Interviewer: The binder covers a largely helical surface of the target, an HTH domain-containing protein from Marinilabiliaceae.

The target sequence is: MYNKDFFNFMSRIHFHKEFHETLEKLSEIIPEKGILDATENELAQQLNTSKDRVRYILNELTKTSTPLAVKKENRYVFDYDPKEIAKAAHARAAMSNMGLSPDDFE

The starting binder, a 72-residue minibinder, is: SDREERVIRFLLVGAWLAHKDGDSRTFRFLMRFLNRRVRRLRRRGEASESIERMAAVAAELQAAHDEAERAR

Here is the predicted structure of the unmutated complex.
Amino acid sequence: MYNKDFFNFMSRIHFHKEFHETLEKLSEIIPEKGILDATENELAQQLNTSKDRVRYILNELTKTSTPLAVKKENRYVFDYDPKEIAKAAHARAAMSNMGLSPDDFE
Amino acid sequence: SDREERVIRFLLVGAWLAHKDGDSRTFRFLMRFLNRRVRRLRRRGEASESIERMAAVAAELQAAHDEAERAR
């Protein structure tokens, strides 16, 4: 199922503020099942923005660093689990040798 | 840097989950580290726009958590 609260949270931390209004609108048109069956042109009209901006947003949402969407058979699927996304973020941070320094405790 | 952004993002996502689970001990722990790292970057003049954006979201999350704590 689609977690709208997490989508809005991640959108605000990932995207520059100029995209936030468009992403809030997108959050409202994504069905509860999380399957968005719309073309870039249709989304541009619904979101009152350009096709280029829609393409950028969708590309960013499918990147492995912020995998809020998966493109399947020309549809975008937003059926994610915030806990699984957090586990993936942790794995990426561990791979970059992330550690809490002694300074983090004092 | 990309490393610091990844660390702060990890801490913030974890704090969001702890808040939604009602796990205040974990929430406060993660927010303490997040705020300390943000303060350190600000003192060094190294807080990017992305870092400041995440800090603003963290402040909102802290407020939401405090509201939830008062309602219990």
């Amino acid at each position: 199922m689609y977690n709208k609260d997490f989508f809005n949270f991640m959108s605000r931390i990932h995207f520059h503020k100029e995209f936030h209004e468009t992403l809030e609108k997108l959050s409202e048109i994504i069905p509860e099942k999380g399957i968005l069956d719309a073309t870039e042109n249709e989304l541009a009209q619904q979101l009152n923005t350009s096709k280029d901006r829609v393409r950028y947003i969708l590309n960013e949402l499918t990147k492995t660093s912020t995998p809020l969407a998966v493109k399947k058979e020309n549809r975008y699927v937003f059926d994610y689990d915030p806990k699984e996304i957090a586990k993936a973020a942790h794995a990426r941070a561990a791979m970059s040798n992330m550690g809490l320094s002694p300074d983090d405790f004092e | 840097s990309d490393r610091e952004e990844r660390v702060i993002r990890f801490l913030l996502v974890g704090a969001w989950l702890a808040h939604k689970d009602g796990d205040s001990r974990t929430f406060r722990f993660l927010m303490r580290f997040l705020n300390r790292r943000v303060r350190r970057l600000r003192r060094r003049g190294e807080a990017s726009e992305s870092i400041e954006r995440m800090a603003a979201v963290a402040a909102e999350l802290q407020a939401a958590h405090d509201e939830a704590e008062r309602a219990r």

How do they meet?

Designer: Binder helix 1 lies across a hydrophobic patch formed by target F6, F9, A86 and A89. Helix 3 covers target R12 through H16, and helix 2 offers arginines to target D104. Every structure and outcome here is computed, so none of it is a laboratory measurement.

Interviewer: Judge the F10E+V13Q+E49L variant: does binding to the target drop?

Designer: Yes, predicted binding drops sharply, and the starting binder remains the working design. Binder F10 touches target A89 and H90, V13 sits against target F6, F9 and A86, and E49 meets target H16. The variant has no reliable placement. Polar groups on the hydrophobic patch are a plausible cause, though the substitutions cannot be separated.

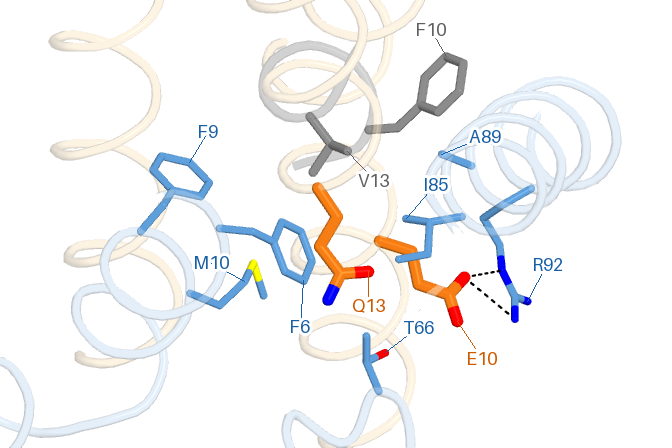
V13Q and F10E near target F6, F9, A89 and R92, with old side chains gray, new ones orange and target residues blue. These views use one predicted model apiece and draw its polar contacts as dashes; the discussion ignores those that don't recur across predictions.

Interviewer: Would V7I+V13P+F33L be considered affinity-maturing?

Designer: Yes, it matures predicted affinity and becomes the working design. The binder repositions, and P13 meets target F6, M10, A86 and A89, giving up the valine's contact with target F9. Previously uninvolved, position 7 now reaches target M98, and position 33 grazes it. Proline usually strains a helix, but its compact ring may suit this patch. The credit belongs to the set.

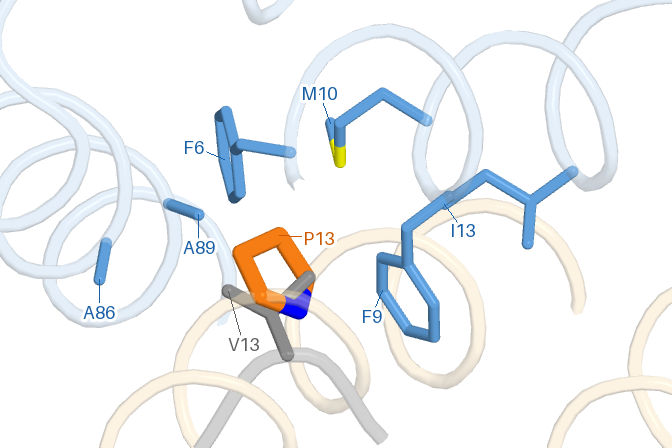
V13P among target F6, F9, M10, I13, A86 and A89.

Interviewer: Is the interaction likely to be reinforced by R25Q+R37Y?

Designer: Yes, likely reinforced, and this becomes the working design. Position 25 on helix 2 stays off the target. Nearer the interface, R37 only brushes target M98, whereas Y37 hydrogen-bonds to target N97. That bond may help, though R25Q could contribute indirectly.

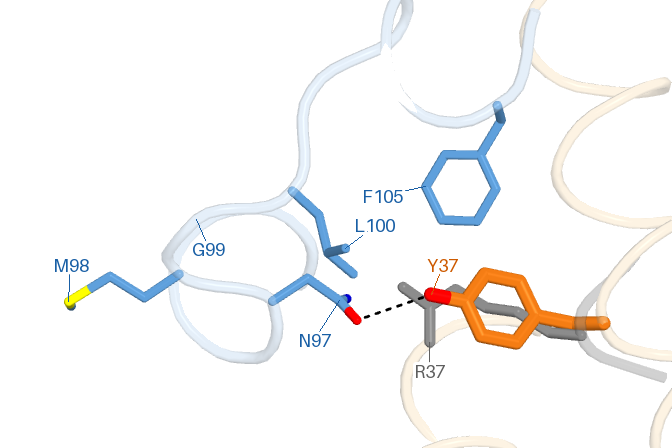
R37Y beside target N97, M98 and L100.

Interviewer: Does R9E+F10D weaken binding?

Designer: No, it is predicted to strengthen it, and both substitutions join the working design. On helix 1, D10 keeps the phenylalanine's contacts with target A89, R92 and A93 and adds a salt bridge to R92. E9 has only a glancing hold on target I13 and H14, where the arginine rested. I infer that a more negative helix suits the neighborhood of target R92.

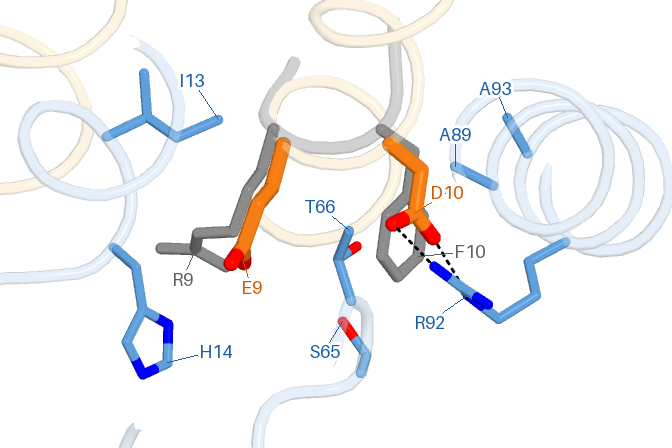
F10D and R9E near target I13, H14, A89, R92 and A93.

Interviewer: Judge D10V+R36F: does binding drop?

Designer: No, it holds steady in the prediction, so the working design stays. V10 touches target A88 and R92 without a salt bridge, and the binder shifts. On helix 2, F36 reaches target L100 and F105, where the arginine had no lasting contact. That hydrophobic gain may offset the lost charge pair.

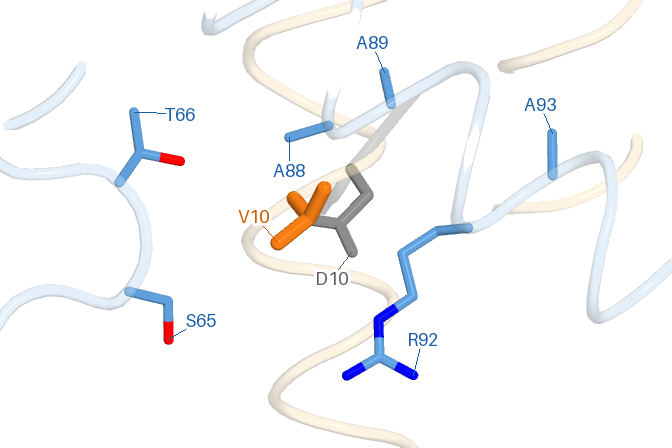
D10V near target A88, A89, R92 and A93.

Interviewer: Would P13D+R39K count as affinity-maturing?

Designer: No, predicted affinity erodes badly, and no dependable binding position emerges. R39 on helix 2 has no stable target contact, and lysine keeps its charge. Suspicion therefore falls on D13, which would bury a carboxylate against target F6, M10, A86 and A89, a costly place to strip water from a charge.

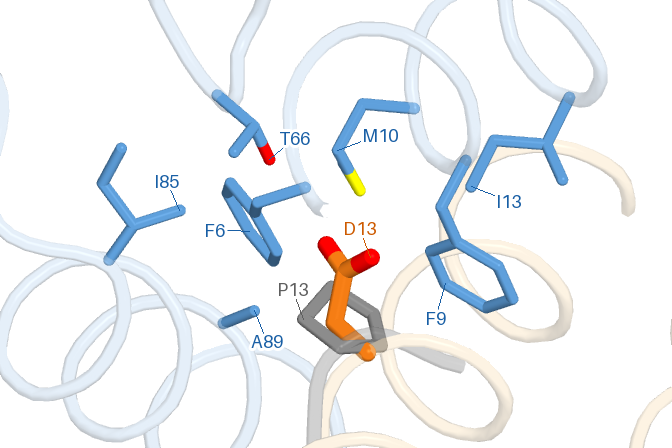
P13D, overlaid on the earlier design's pose, near target F6, F9, M10 and A89.

Interviewer: Is Y37R+R53Q likely to reinforce the interaction?

Designer: No, it is likely left as is, and we keep the working design. R37 preserves the hydrogen bond to target N97 but loses the tyrosine's contact with target L100. On helix 3, R53 bonds to the backbone of target R12, I13 and F15, and Q53 still reaches R12 and F15. Both replacements can donate hydrogen bonds, which may explain the tolerance.

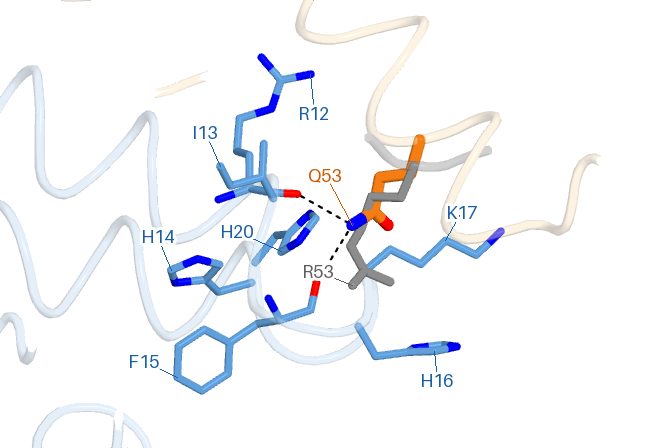
R53Q beside target R12 through K17 and H20.

Interviewer: Does L17M+R36Q+V57I weaken binding?

Designer: No, modelled binding looks unaffected, and none is carried forward. On helix 1, M17 keeps target K83 and trades A86 for P82. Position 36 stays clear of the target. On helix 3, I57 covers target F9, R12 and I13 just as valine does, so the extra carbon seems to add little.

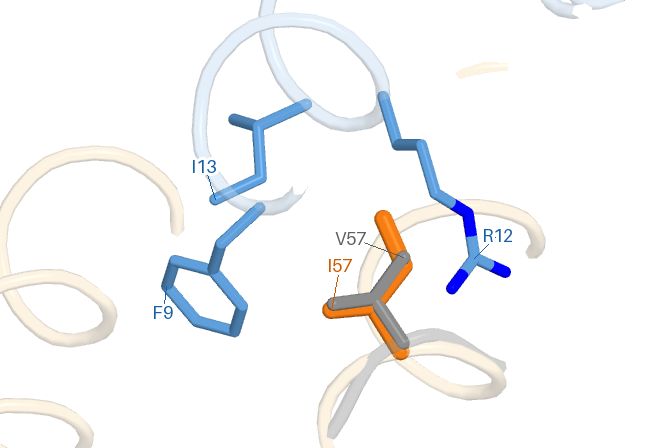
V57I against target F9, R12 and I13.

Interviewer: Judge P13V+L17M: does binding drop?

Designer: Yes, it is predicted to drop. V13 keeps target M10, A86 and A89 but loses F6, while M17 adds target P82 to the leucine's contacts. Binder Y37 also loses its bond to target N97. Since L17M is tolerated in the previous variant, removing the proline is the likelier cause.

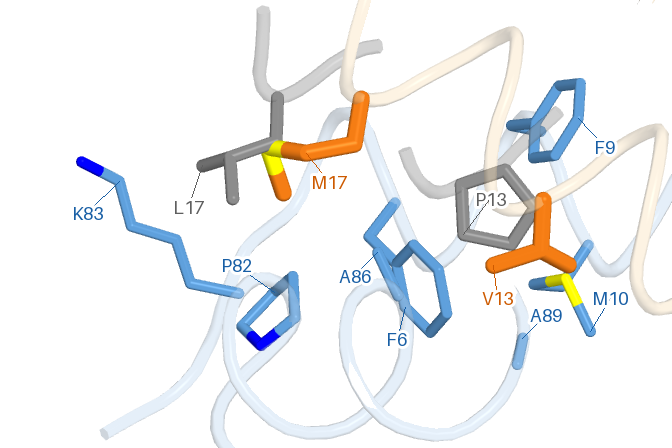
P13V and L17M near target F6, M10, P82, K83, A86 and A89.

Interviewer: Would R39K+E60D be affinity-maturing?

Designer: No, computed affinity stays flat, and the working design stands. Position 39 remains away from the target, and D60 on helix 3 keeps the glutamate's salt bridge to target R12. Either acid seems able to reach. The tolerance of R39K here also points back to P13D as the source of that earlier loss.

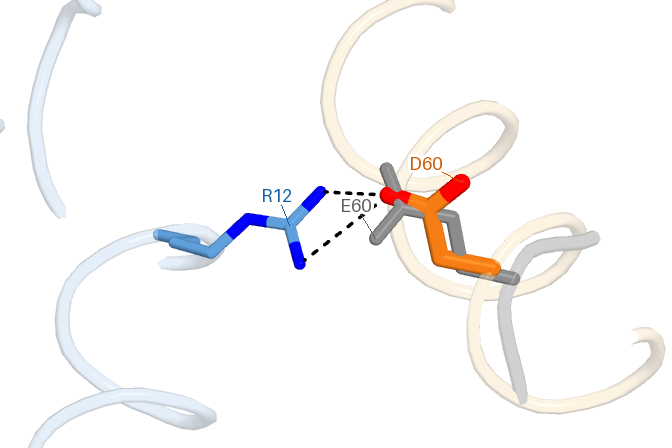
E60D beside target R12.

Interviewer: Is the interaction likely to be reinforced by R3A+P13I?

Designer: No, likely undermined. Near the start of helix 1, R3 bonds to the backbone of target S96 and touches target L100, and alanine does neither. I13 keeps the proline's contacts and adds target I85, but binder R6 ends up near the like-charged target R92. Either the lost anchor or the added bulk could be responsible.

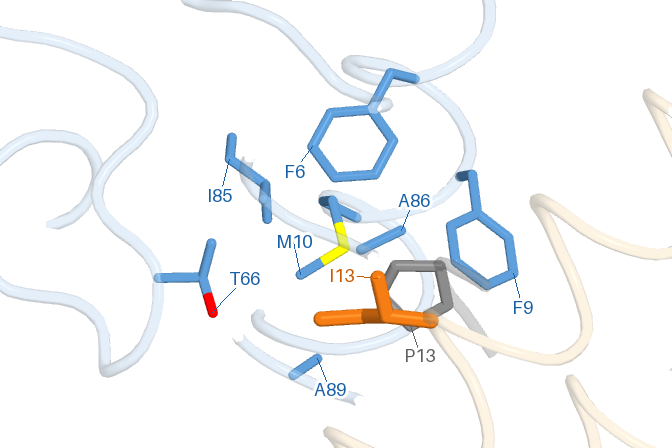
P13I among target F6, M10, I85, A86 and A89.

Interviewer: Does I7V+R53F weaken binding?

Designer: Yes, predicted binding falls steeply. The shorter V7 only skims target S96, which isoleucine rests against. F53 touches target R12 and H20, but its ring cannot form the arginine's hydrogen bonds to the target backbone, and the binder moves. Given that glutamine is tolerated there, losing those bonds is a plausible cause, though I7V may contribute.

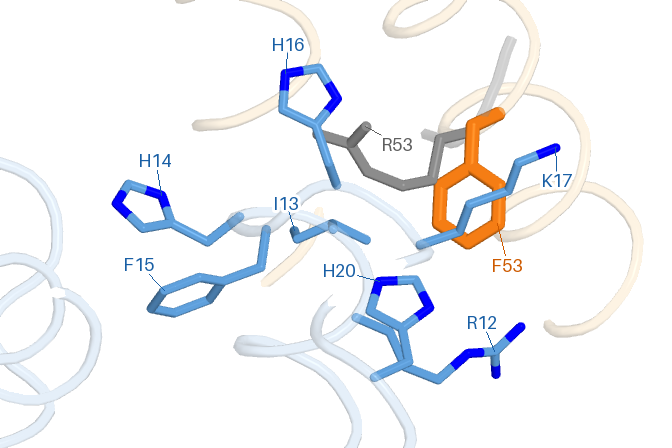
R53F beside target R12 through K17 and H20.

Interviewer: Judge D10F+Y37R: does binding drop?

Designer: Yes, by a wide margin in the prediction. F10 touches target S65, A89 and R92 but gives up the salt bridge. R37 still bonds to target N97 and gains a salt bridge to target D104. Because Y37R is tolerated alongside R53Q, I suspect that position 10 now accommodates a large ring poorly.

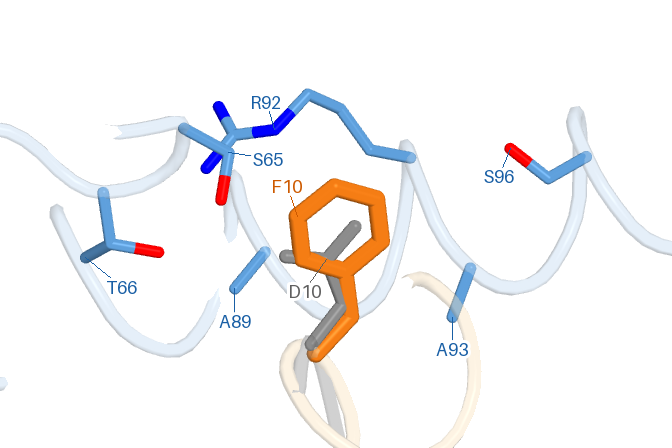
D10F near target S65, A89, R92 and A93.

Interviewer: Would G14K+E60L be considered affinity-maturing?

Designer: No, it erodes predicted affinity severely. G14 on helix 1 lies lightly against target A86, and K14 extends to hydrogen-bond with target H90. L60, however, loses the salt bridge to target R12, and binder R3 and Y37 lose their hydrogen bonds. The lysine may crowd a close approach between helices, or the missing acid may matter more.

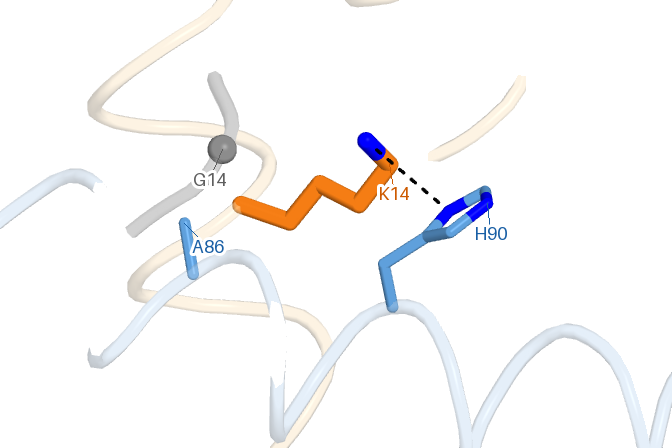
G14K beside target A86 and H90.

Interviewer: Is I7K+P13I+V57T likely to reinforce the interaction?

Designer: No, it is likely undermined, and heavily. K7 makes only faint contact with target S96. I13 gains target I85 but loses F6 and A89, and T57 lets go of target R12 while bringing a hydroxyl next to target F9 and I13. Binder R3 and Y37 again lose their bonds. The fit seems disturbed in several places, with no single culprit.

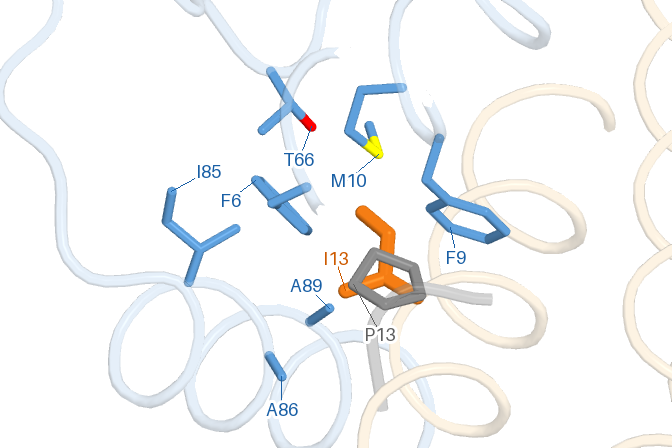
P13I near target F6, M10, I85, A86 and A89.

Interviewer: Does E9K+D10Y+L11F weaken binding?

Designer: Yes, it is predicted to weaken it greatly. K9 settles against target H14, which the glutamate only grazes, and F11 touches target A93 as leucine does. Y10 keeps target A89, R92 and A93 but forfeits the salt bridge. The contacts change little, so added bulk and a more positive helix near target R92 are my inference.

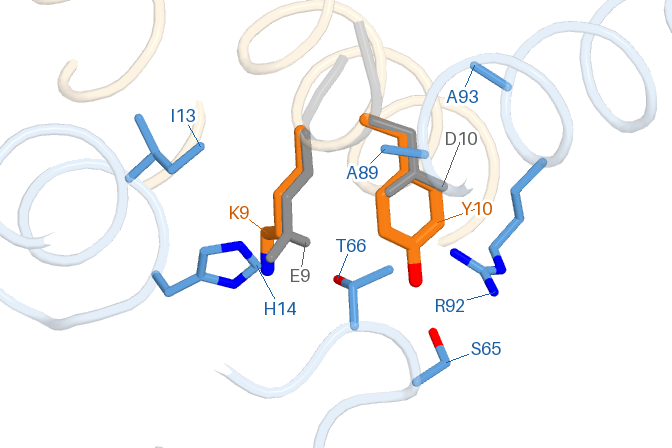
D10Y and E9K near target H14, A89, R92 and A93.

Interviewer: Judge D10E+V57I: does binding drop?

Designer: Yes, modelled binding drops. I57 keeps the valine's contacts and is tolerated in an earlier variant, which points toward E10. It retains the salt bridge to target R92 but leaves A89 and A93. The binder shifts, its R3 and I7 releasing target S96 and its P13 releasing target F6. Side-chain length appears to matter as well as charge.

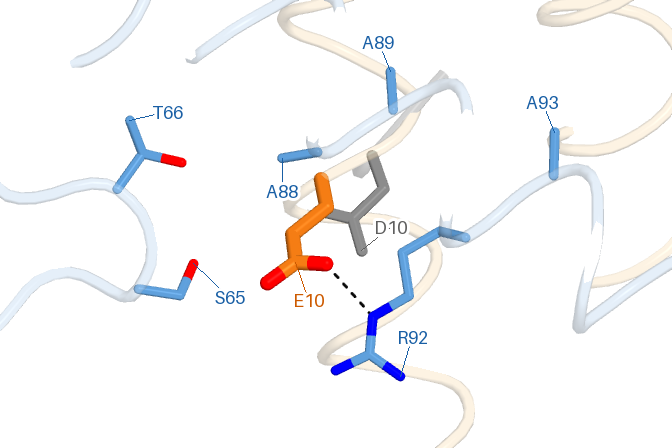
D10E near target A89, R92 and A93.

Interviewer: Which design comes out best overall?

Designer: The working design carrying V7I+R9E+F10D+V13P+R25Q+F33L+R37Y. It is predicted to bind far better than the start, with a confidently modelled interface.

Its sequence is: SDREERIIEDLLPGAWLAHKDGDSQTFRFLMRLLNRYVRRLRRRGEASESIERMAAVAAELQAAHDEAERAR

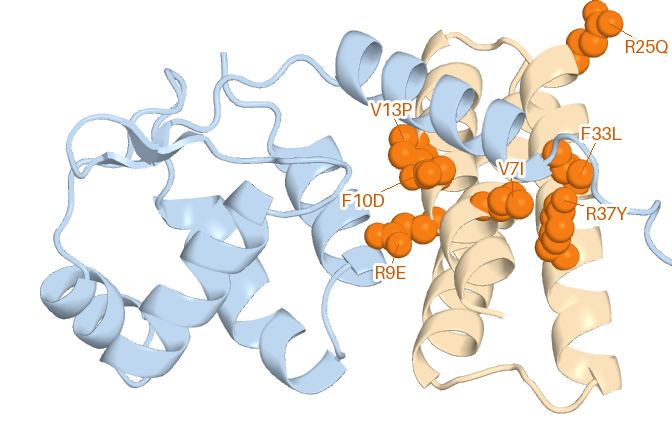
The final complex, with the target pale blue, the binder pale orange and side chains that differ from the start as orange spheres.

Interviewer: What does this target want from a binder?

Designer: The predictions favor a compact nonpolar residue at binder position 13, with proline faring best against target F6, M10, A86 and A89. At position 10 they favor a short side chain, particularly aspartate paired with target R92. Binder L12, W16, L17, M54, V57 and L61 supply the surrounding hydrophobic contact, with methionine tolerated at 17.

Around that core, the favored design has a hydrogen-bond donor at 53 for the backbone of target R12 through F15, an acid at 60 for target R12, and a donor at 37 for target N97. Binder R3 and I7 hold target S96, and K20 pairs with target D5.

The predictions disfavor polar or charged residues at 13, long or aromatic ones at 10, and phenylalanine at 53. They also advise caution with bulk at 14 or losing the acid at 60. Every variant combines substitutions, so each of these preferences remains an inference.